The most distinctive residue of this site was an arginine, set between two glycines in a loop of the target, where a positive charge lay beside exposed backbone. The target was an ABC transporter ATP-binding protein from Chloroflexota, possibly just one domain of it, and the binder was a nanobody.

Target sequence: MALARALAPAPVVLLLDEPFSNLDAALRLAVRAEVRQLLRQGGVTALFVTHDQEEALFMGDRVAVMHAGRIEQIGTPEAVFHQPRTRFVAGFLGHADFVPGEATGRGVATPLGLLPQAAPLAAGTAVEIAVRPDDVALAAEEGGNGRILDRQFIGIAYIYRVGLADGSVVHSWQPHTVRLGVGTAVRASFRHEHPFACFVNGRAV

Starting nanobody: QVQLQESGGGLVQPGGSLRLSCAASGSISSFSVMGWYRQPPGKQREWVATIDNSGYTDYADSVKGRFAISRDNAKNTVYLQMNDLKPEDTAVYYCNAWGSSGRSWGQGTQVTVSS

Here is the predicted structure of the unmutated complex.
């Protein structure tokens, strides 16, 4: 293994350029974990360059997201994921639907409902809200705001594609034991467990 | 696209009350957010009040405590109860439905509060 040989002289810094890109998917997770453990045991500073978002979140103590030759954001994986500074970062580090909204006095009006989340914005300001599949609750409801367009079984869950009344499409994660048929009318709404990232002209507010 | 028609406007003295209605030509239950806006003479249209399908409401600071928005999905109607009216409430009032590919707006109803 070339990595073990590179670590033998106890280098101060190790540079790894797309180190897992040639592995098949079955091996990639296990090898990532082994490499991470080896680097930590050796106390070696490593700089990884990767296009794989899962690899960046798993391997890095800090993540730098680059766009158009510039660092868009740098921080811990959790901070970059939960507090993306730009729309690009929000879409890069996970699947997000960008739902249109309009600021109100205490919240944001959206096709999913009124989001009761304070923002320092004048009422009437157009925004986009990053909505991830686990942020969307669904219930079957005639006359609801959405309709199931498609569903994808991923083992532990279904990922539903939901068409909203405004023409927006959102994805919703549901446990594999919950089944909604294609064409079912639904009430799609926010799960209000965390603040949502909101953007004006692509920048976080 | 749902057609919206406002009614209930008129001339009222300061301190008086009016109830505006917004009747829809079709179902409003699929629109998660409905609202009222107004356009004062010579000014831009401004947000007044919003109601979502669960009944959660929000109001502009200038009308909070005096106006109440409500919706009746069975009647496909949204209401704005306006109390303690002031001359600065004089405007054309519009309802809208969030949830189409653009905004669905009504034709407007004139409210005049004479000083």
């Amino acid at each position: 293994m070339a990595l073990a040989r590179a670590l033998a002289p106890a280098p101060v810094v190790l540079l790894l350029d797309e180190p897992f890109s040639n592995l098949d998917a079955a091996l990639r997770l296990a090898v990532r974990a082994e490499v991470r453990q080896l680097l930590r045991q050796g106390g070696v500073t490593a700089l990884f360059v990767t296009h794989d978002q899962e690899e960046a979140l798993f391997m890095g103590d800090r993540v730098a997201v680059m766009h158009a030759g510039r660092i868009e954001q740098i921080g811990t994986p959790e901070a970059v994921f939960h507090q993306p500074r730009t729309r690009f970062v929000a879409g890069f580090l996970g699947h997000a639907d960008f739902v249109p909204g309009e600021a109100t006095g205490r919240g944001v009006a959206t096709p999913l409902g009124l989001l009761p989340q304070a923002a320092p914005l004048a009422a009437g300001t157009a925004v986009e809200i990053a909505v991830r599949p686990d942020d969307v609750a669904l219930a079957a409801e005639e006359g609801g705001n959405g309709r199931i367009l498609d569903r994808q079984f991923i083992g532990i869950a279904y990922i539903y594609r939901v068409g909203l009344a405004d023409g927006s499409v959102v994805h919703s994660w549901q446990p594999h034991t919950v089944r909604l048929g294609v064409g079912t009318a639904v009430r799609a709404s926010f799960r209000h467990e965390h603040p949502f990232a909101c953007f004006v002209n692509g920048r976080a507010v | 696209q749902v057609q919206l028609q406002e009614s209930g406007g008129g001339l009222v003295q300061p301190g008086g009350s009016l109830r505006l209605s917004c009747a829809a030509s079709g179902s409003i239950s699929s629109f998660s957010v409905m609202g009222w806006y107004r356009q004062p003479p010579g000014k831009q249209r401004e947000w007044v009040a919003t109601i979502d399908n669960s009944g959660y409401t929000d109001y502009a600071d200038s009308v909070k405590g005096r106006f109440a928005i409500s919706r009746d999905n069975a009647k496909n109607t949204v209401y704005l109860q306006m109390n303690d009216l002031k001359p600065e409430d004089t405007a054309v009032y519009y309802c809208n439905a969030w949830g189409s590919s653009g905004r669905s707006w009504g034709q407007g109803t004139q409210v005049t509060v004479s000083s």

Residues are numbered sequentially along each chain, not by an antibody scheme. Every structure and every statement about binding here came from computation, not measurement.

In the starting model, that arginine, Arg106, formed a salt bridge with Asp58 in the binder's CDR2. The binder's CDR1 lay against target Pro111 to Gly113, Gly143, Asn145 and Arg187, while CDR3 reached target Glu102 and Asp166. Each round made its changes on the running best, initially the starting nanobody.

## Round 1

With S32L + D58H + S100N in place, the target was predicted to be engaged far worse than by the running best. No reliable pose emerged. Binder Ser32 had hydrogen-bonded to target Asn145 and the Pro111 backbone, which a leucine side chain cannot do, and histidine removed the negative charge facing target Arg106. Either loss could have mattered more than the change at binder Ser100, which had only grazed the target.

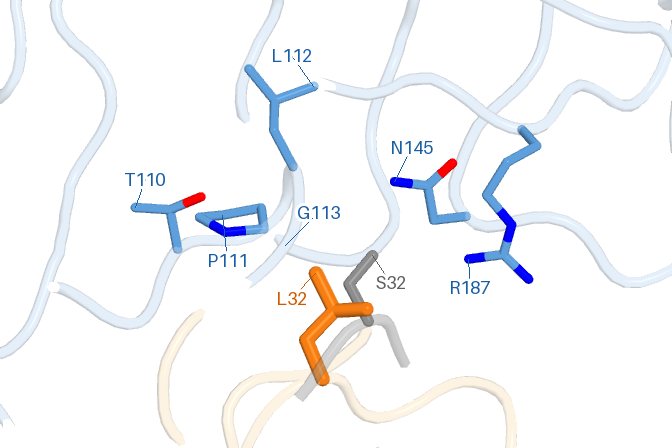
S32L near target Pro111, Leu112 and Asn145, with the old side chain gray, the new one orange and target residues blue. Here and below, any dashes link polar atoms that lie close in one sampled model; the description keeps to bonds found in a majority of the models.

## Round 2

The V33Y + D58N variant's affinity was estimated to be far lower than that of the running best, and its placement was uncertain. Binder Val33 had rested on target Ala109 and Gly113, where a tyrosine ring may have lacked room. Asparagine kept roughly the shape of binder Asp58 but lacked the charge for its salt bridge.

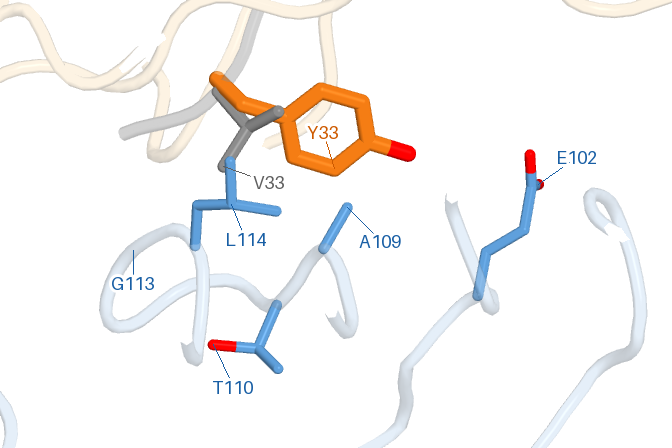
V33Y laid onto the earlier pose, near target Ala109, Gly113 and Leu114.

## Round 3

S29D + D58E on the binder sent predicted binding far below the running best, leaving no dependable pose. Binder Ser29 had hydrogen-bonded to the target Gly143 backbone, and aspartate is a poor donor. Glutamate preserved the charge at position 58, but its extra carbon may have spoiled the hydrogen bonds to target Thr104 and the neighbouring backbone.

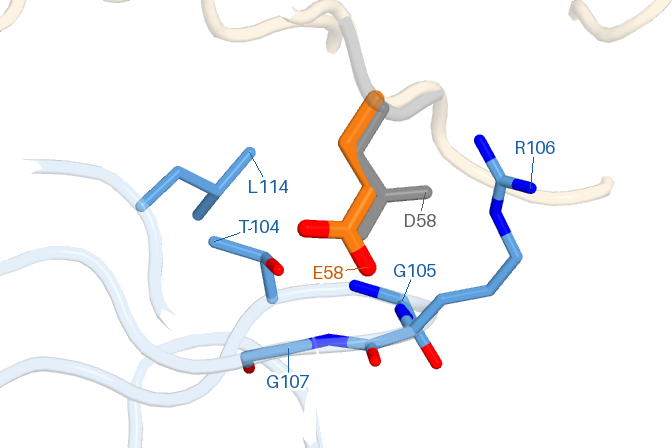
D58E laid onto the earlier pose, beside the target loop from Thr104 to Gly107.

## Round 4

Predicted affinity for the S30R + R103K variant went up, and it became the running best. In CDR1, Arg30 kept the backbone hydrogen bond to target Gly143 and added packing on target Ala165. Binder Trp98 also gained contact with target Thr110. In CDR3, Lys103 did not hold the former salt bridge to target Glu102, so the added packing was a plausible, though unisolated, source of the gain.

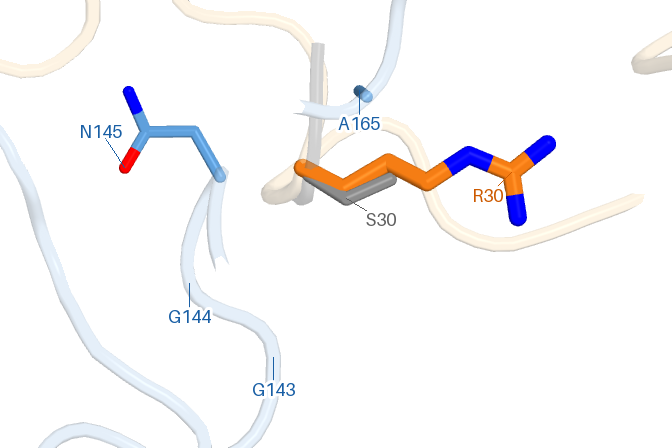
S30R beside target Gly143, Asn145 and Ala165.

## Round 5

With Y56L + G99S + S100V in place, the modelled target was engaged better than by the running best, and all three changes were carried forward. Binder Tyr56 had by then only skimmed target Leu114, whereas Leu56 packed on both Leu114 and Pro116, a natural match of nonpolar surfaces. In CDR3, Val100 gained packing on target Asp166, while Ser99 remained peripheral. Binder Asp58 also recovered contact with target Gly105.

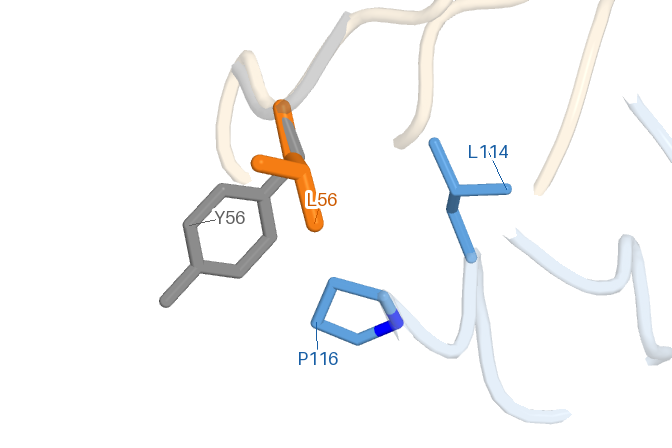
Y56L next to target Leu114 and Pro116.

## Round 6

The L56N + D58Y + V100S variant's estimated affinity was far lower than that of the running best. It could not be placed with confidence. Asparagine put a polar group where binder Leu56 had met a nonpolar patch, and tyrosine removed the carboxylate that held the target's Arg106 loop. Serine merely restored the starting residue at position 100, making it a less likely cause.

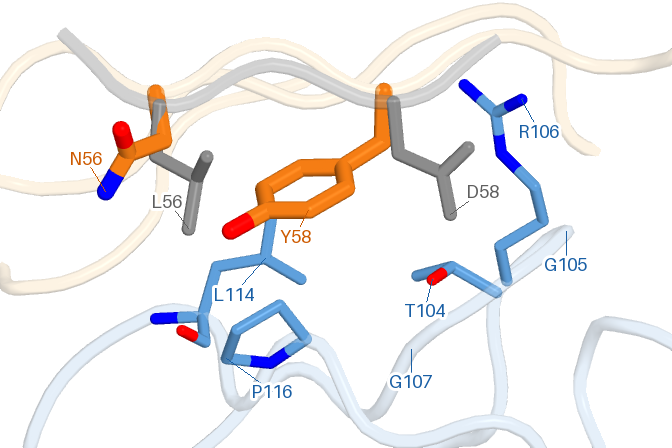
D58Y and L56N laid onto the earlier pose, near target Arg106, Leu114 and Pro116.

## Round 7

S32T + V33F on the binder left predicted binding far down against the running best, with no settled pose. Threonine retained the hydroxyl of binder Ser32 but added a methyl group, and phenylalanine put a ring where binder Val33 had touched target Gly113. Both added bulk close to the target's backbone, so crowding was a reasonable inference.

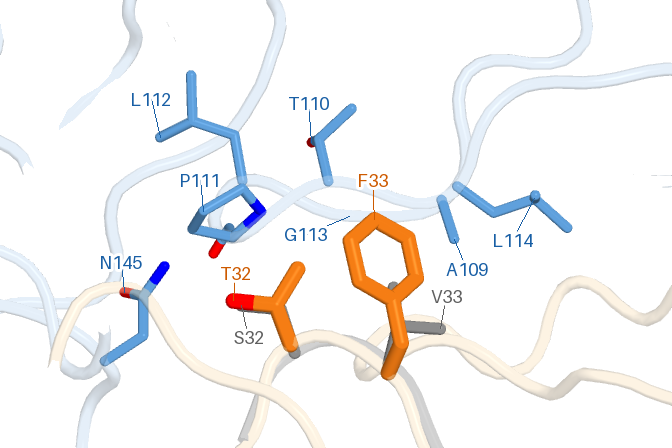
V33F and S32T laid onto the earlier pose, along target Ala109 to Leu114.

## Round 8

Predicted affinity for the S29F + S32D + L56I variant fell sharply, and no trustworthy complex was obtained. Binder Ser29 and Ser32 had hydrogen-bonded to the backbone of target Gly143 and Pro111, respectively. Backbone carbonyls need a donor, which neither new side chain normally supplies. The CDR2 change from leucine to isoleucine was chemically milder, but could not be judged separately.

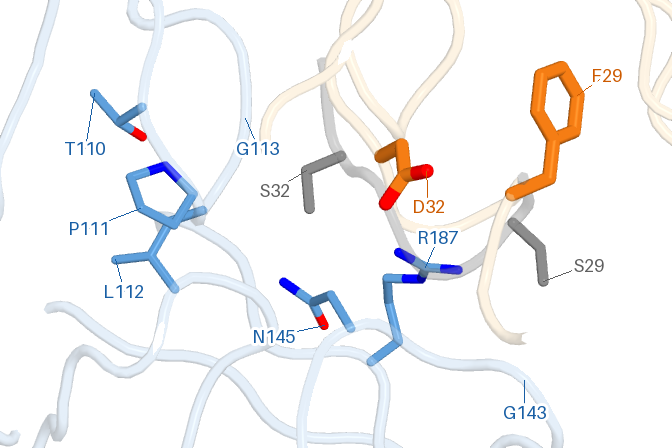
S32D and S29F laid onto the earlier pose, near target Pro111, Gly143 and Asn145.

## Round 9

With L56F + S99Q + V100Y in place, computed engagement of the target was worse than for the running best. Binder Tyr100 made extensive new contacts, hydrogen-bonding to the target Phe98 backbone and packing on Val99, Pro100, Pro111, Asp166 and Ser168. However, binder Phe56 hardly reached target Leu114, Gln99 added little, and Trp98 lost its packing on target Pro100. The new contacts apparently did not repay those losses.

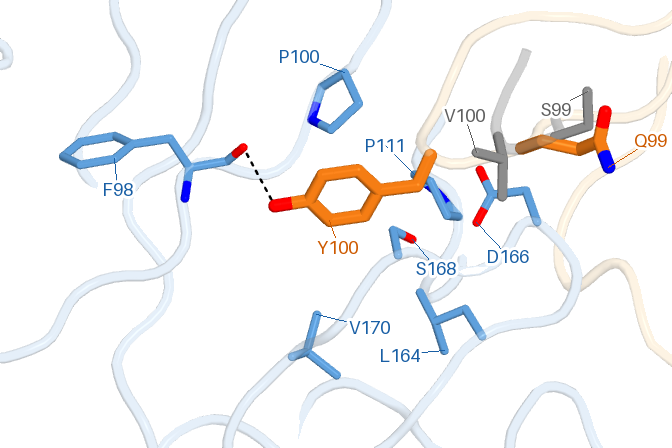
V100Y and S99Q, with the old binder laid onto the new pose, near target Phe98, Pro100 and Asp166.

## Round 10

The S99E + V100S + K103R variant's affinity was estimated to be higher than that of the running best, which it replaced. Binder Ser100 traded packing on target Asp166 for a backbone hydrogen bond to Ala165. Arg103 kept a salt bridge to target Glu102 that Lys103 had formed since round 5. In CDR1, Phe31 gained packing on target Ala165, and Ser32 on Pro111. Binder Glu99 only brushed the target, so its contacts did not explain the gain.

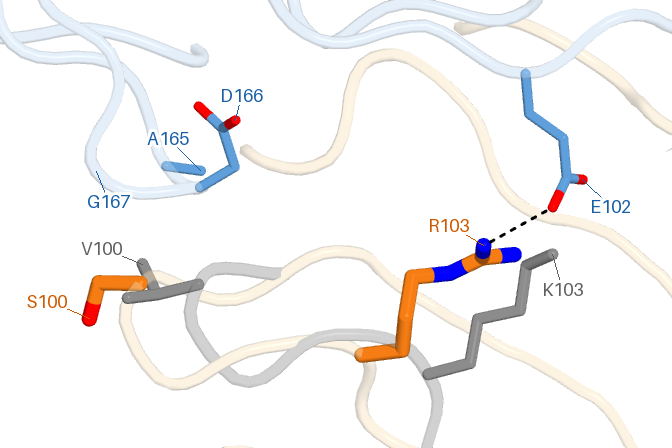
V100S and K103R near target Glu102, Ala165 and Asp166.

## Round 11

R30A + S32G on the binder took predicted binding far below the running best. Binder Gly32 lost the hydrogen bonds to target Pro111 and Asn145, and Ala30 lost the backbone bond to Gly143. Packing by binder Phe31, Tyr37 and Asp58 also diminished, although Ser100 gained some on target Asp166. Small size alone seemed insufficient at position 32, suggesting that serine's hydroxyl mattered too.

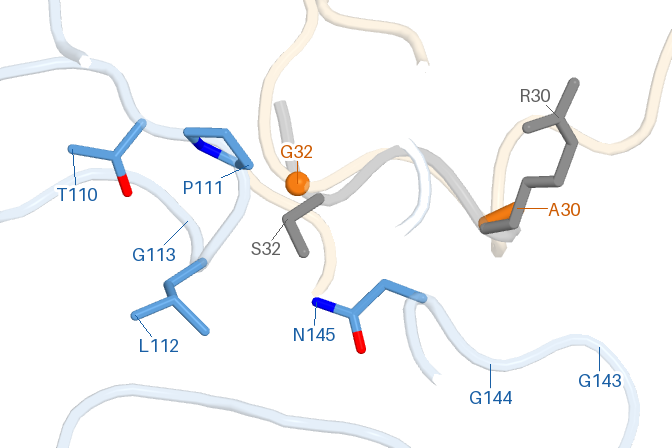
S32G and R30A near target Pro111, Gly143 and Asn145.

## Round 12

Predicted affinity for the R30S + W98L variant dropped steeply, and its pose was unreliable. Binder Trp98 had spread its ring across target Pro100, Gly101, Glu102, Thr110 and Pro111, a surface that leucine probably could not cover. Serine at position 30 had supported a pose in the starting nanobody, so suspicion fell mainly on the loss of tryptophan.

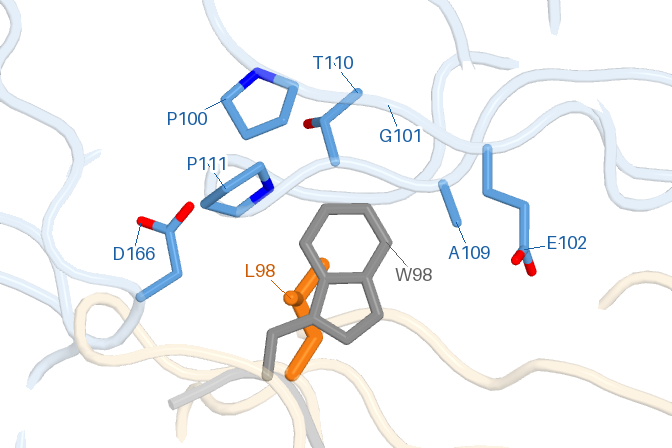
W98L laid onto the earlier pose, near target Pro100, Glu102 and Pro111.

## Round 13

With R30K + S32V + V33F in place, the target was expected to be engaged far worse than by the running best. No convincing arrangement was found. Lysine conserved the charge of binder Arg30, but valine removed the hydroxyl of Ser32. Phenylalanine again enlarged position 33, where valine had packed on target Ala109, Gly113 and Leu114.

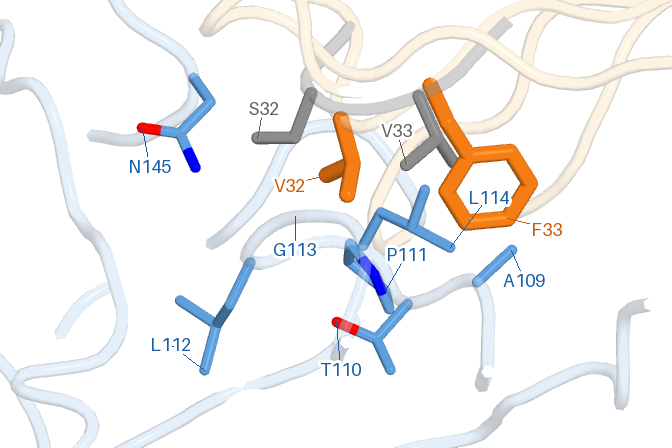
S32V and V33F laid onto the earlier pose, near target Pro111, Gly113 and Asn145.

## Round 14

The R30G + V33M variant's affinity was estimated to be far lower than that of the running best, again without a secure pose. Glycine could have loosened CDR1, where the backbone of binder Arg30 had bonded to target Gly143. Methionine, though nonpolar, is longer than valine and may have fitted poorly against target Ala109 and Gly113.

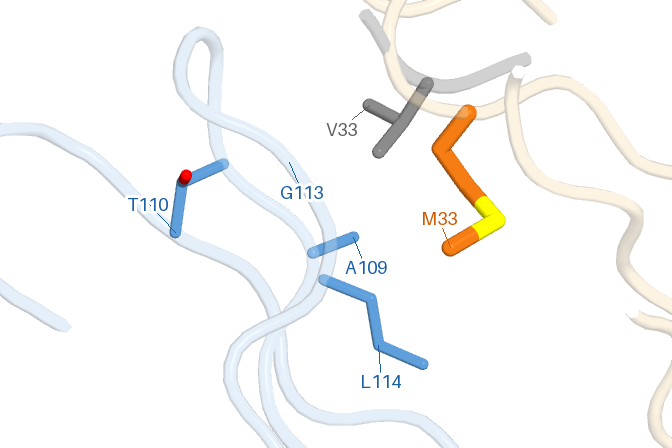
V33M beside target Ala109, Gly113 and Leu114.

## Round 15

F31P + T50V + N53Y on the binder lowered predicted binding relative to the running best. In CDR2, Val50 gained packing on target Thr104 and Leu114, and Tyr53 hydrogen-bonded to target Glu141. Binder Arg30 formed a salt bridge with Glu141 as well. But binder Pro31 gave up the packing on target Ala165, Ser29 lost both its hydrogen bonds, and Ser32 lost packing on target Pro111. Proline may have reshaped CDR1 at a cost exceeding the gains.

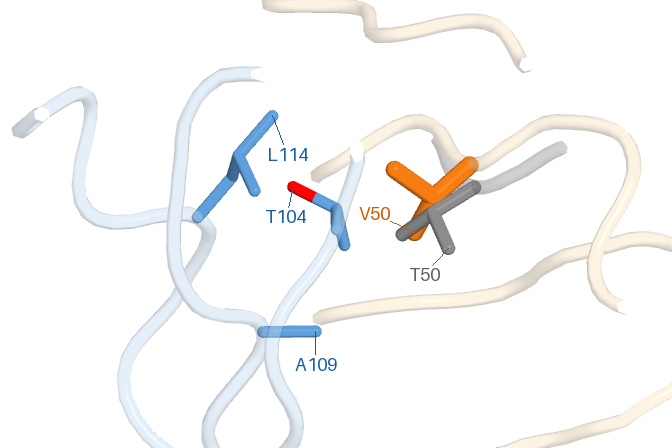
T50V near target Thr104, Ala109 and Leu114.

## Round 16

Predicted affinity for the S32Y + V33N + L56S variant went far down, and the binder's position became uncertain. Tyrosine has a hydroxyl, but probably held it too far out to replace that of binder Ser32. The other changes put polar groups where binder Val33 and Leu56 had packed on target Leu114.

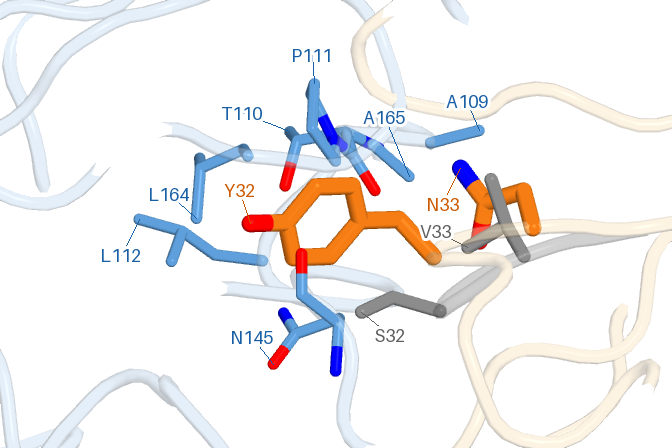
S32Y and V33N laid onto the earlier pose, near target Ala109, Pro111 and Asn145.

## Round 17

With R30K + D58Y + E99S in place, modelled engagement was far worse than for the running best, and no firm pose resulted. Binder Arg30 had bonded through its backbone, and serine at position 99 had been tolerated earlier. The likeliest cause was the loss of binder Asp58, with its salt bridge to target Arg106 and hydrogen bonds from Thr104 through Gly107.

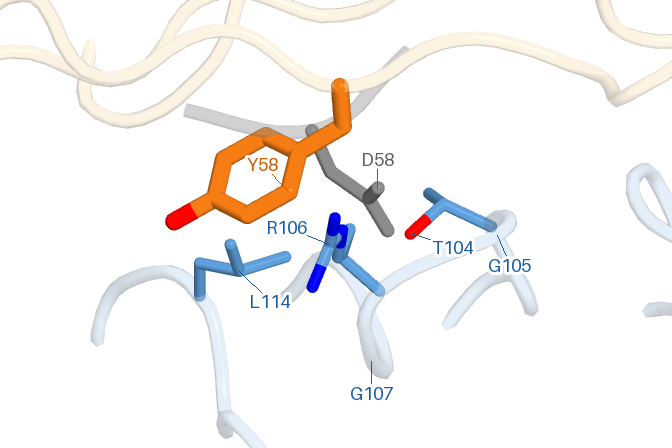
D58Y beside the target loop from Thr104 to Gly107.

## Round 18

The T57A + W98R + S100K variant's estimated affinity was far lower than that of the running best, and no credible pose was found. Binder Thr57 and Ser100 had bonded to target Arg106 and Ala165 through backbone atoms, which the replacements retained. Arginine, however, exchanged the broad ring of binder Trp98 for a flexible, charged chain, probably a poor substitute despite the nearby target Glu102.

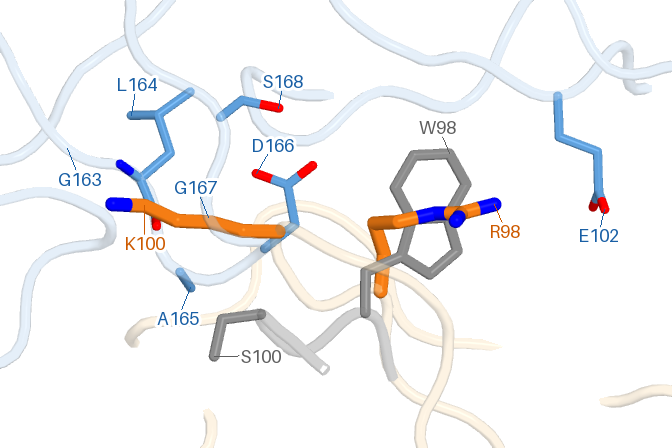
W98R and S100K laid onto the earlier pose, near target Glu102, Ala165 and Asp166.

## The final design

The overall best came from round 10. It differed from the start by S30R + Y56L + G99E, since positions 100 and 103 had reverted. It was predicted to bind far better than the starting nanobody, with a confidently modelled interface.

Final nanobody: QVQLQESGGGLVQPGGSLRLSCAASGSISRFSVMGWYRQPPGKQREWVATIDNSGLTDYADSVKGRFAISRDNAKNTVYLQMNDLKPEDTAVYYCNAWESSGRSWGQGTQVTVSS

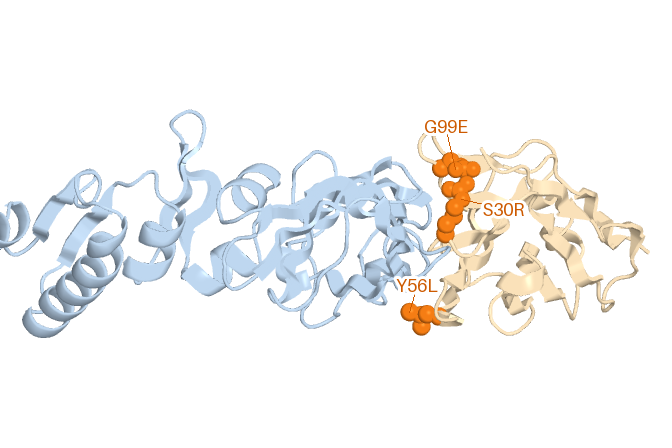
The whole final complex, with the target pale blue, the binder pale orange and side chains that differ from the start as orange spheres.

## What the target wanted

The predictions favored keeping four binder residues. Asp58 offered a short, negative side chain to the target's Arg106 loop. Ser32 supplied a small hydroxyl to target Pro111 and Asn145. Val33 provided compact, nonpolar packing on target Ala109, Gly113 and Leu114, and Trp98 laid a broad ring over target Pro100 to Glu102, Thr110 and Pro111. Every variant that altered one of these was predicted to bind far worse, although each carried other changes too.

Around this core, the models favored binder Ser29 and Arg30 against target Gly143, leucine at binder position 56 against target Leu114, and binder Tyr37 and Arg103 facing target Glu102. Binder positions 99 and 100 accepted more variety. The predictions argued against added bulk at 32 or 33, a change of charge or length at 58, loss of the ring at 98, and new peripheral contacts that came at the expense of established ones.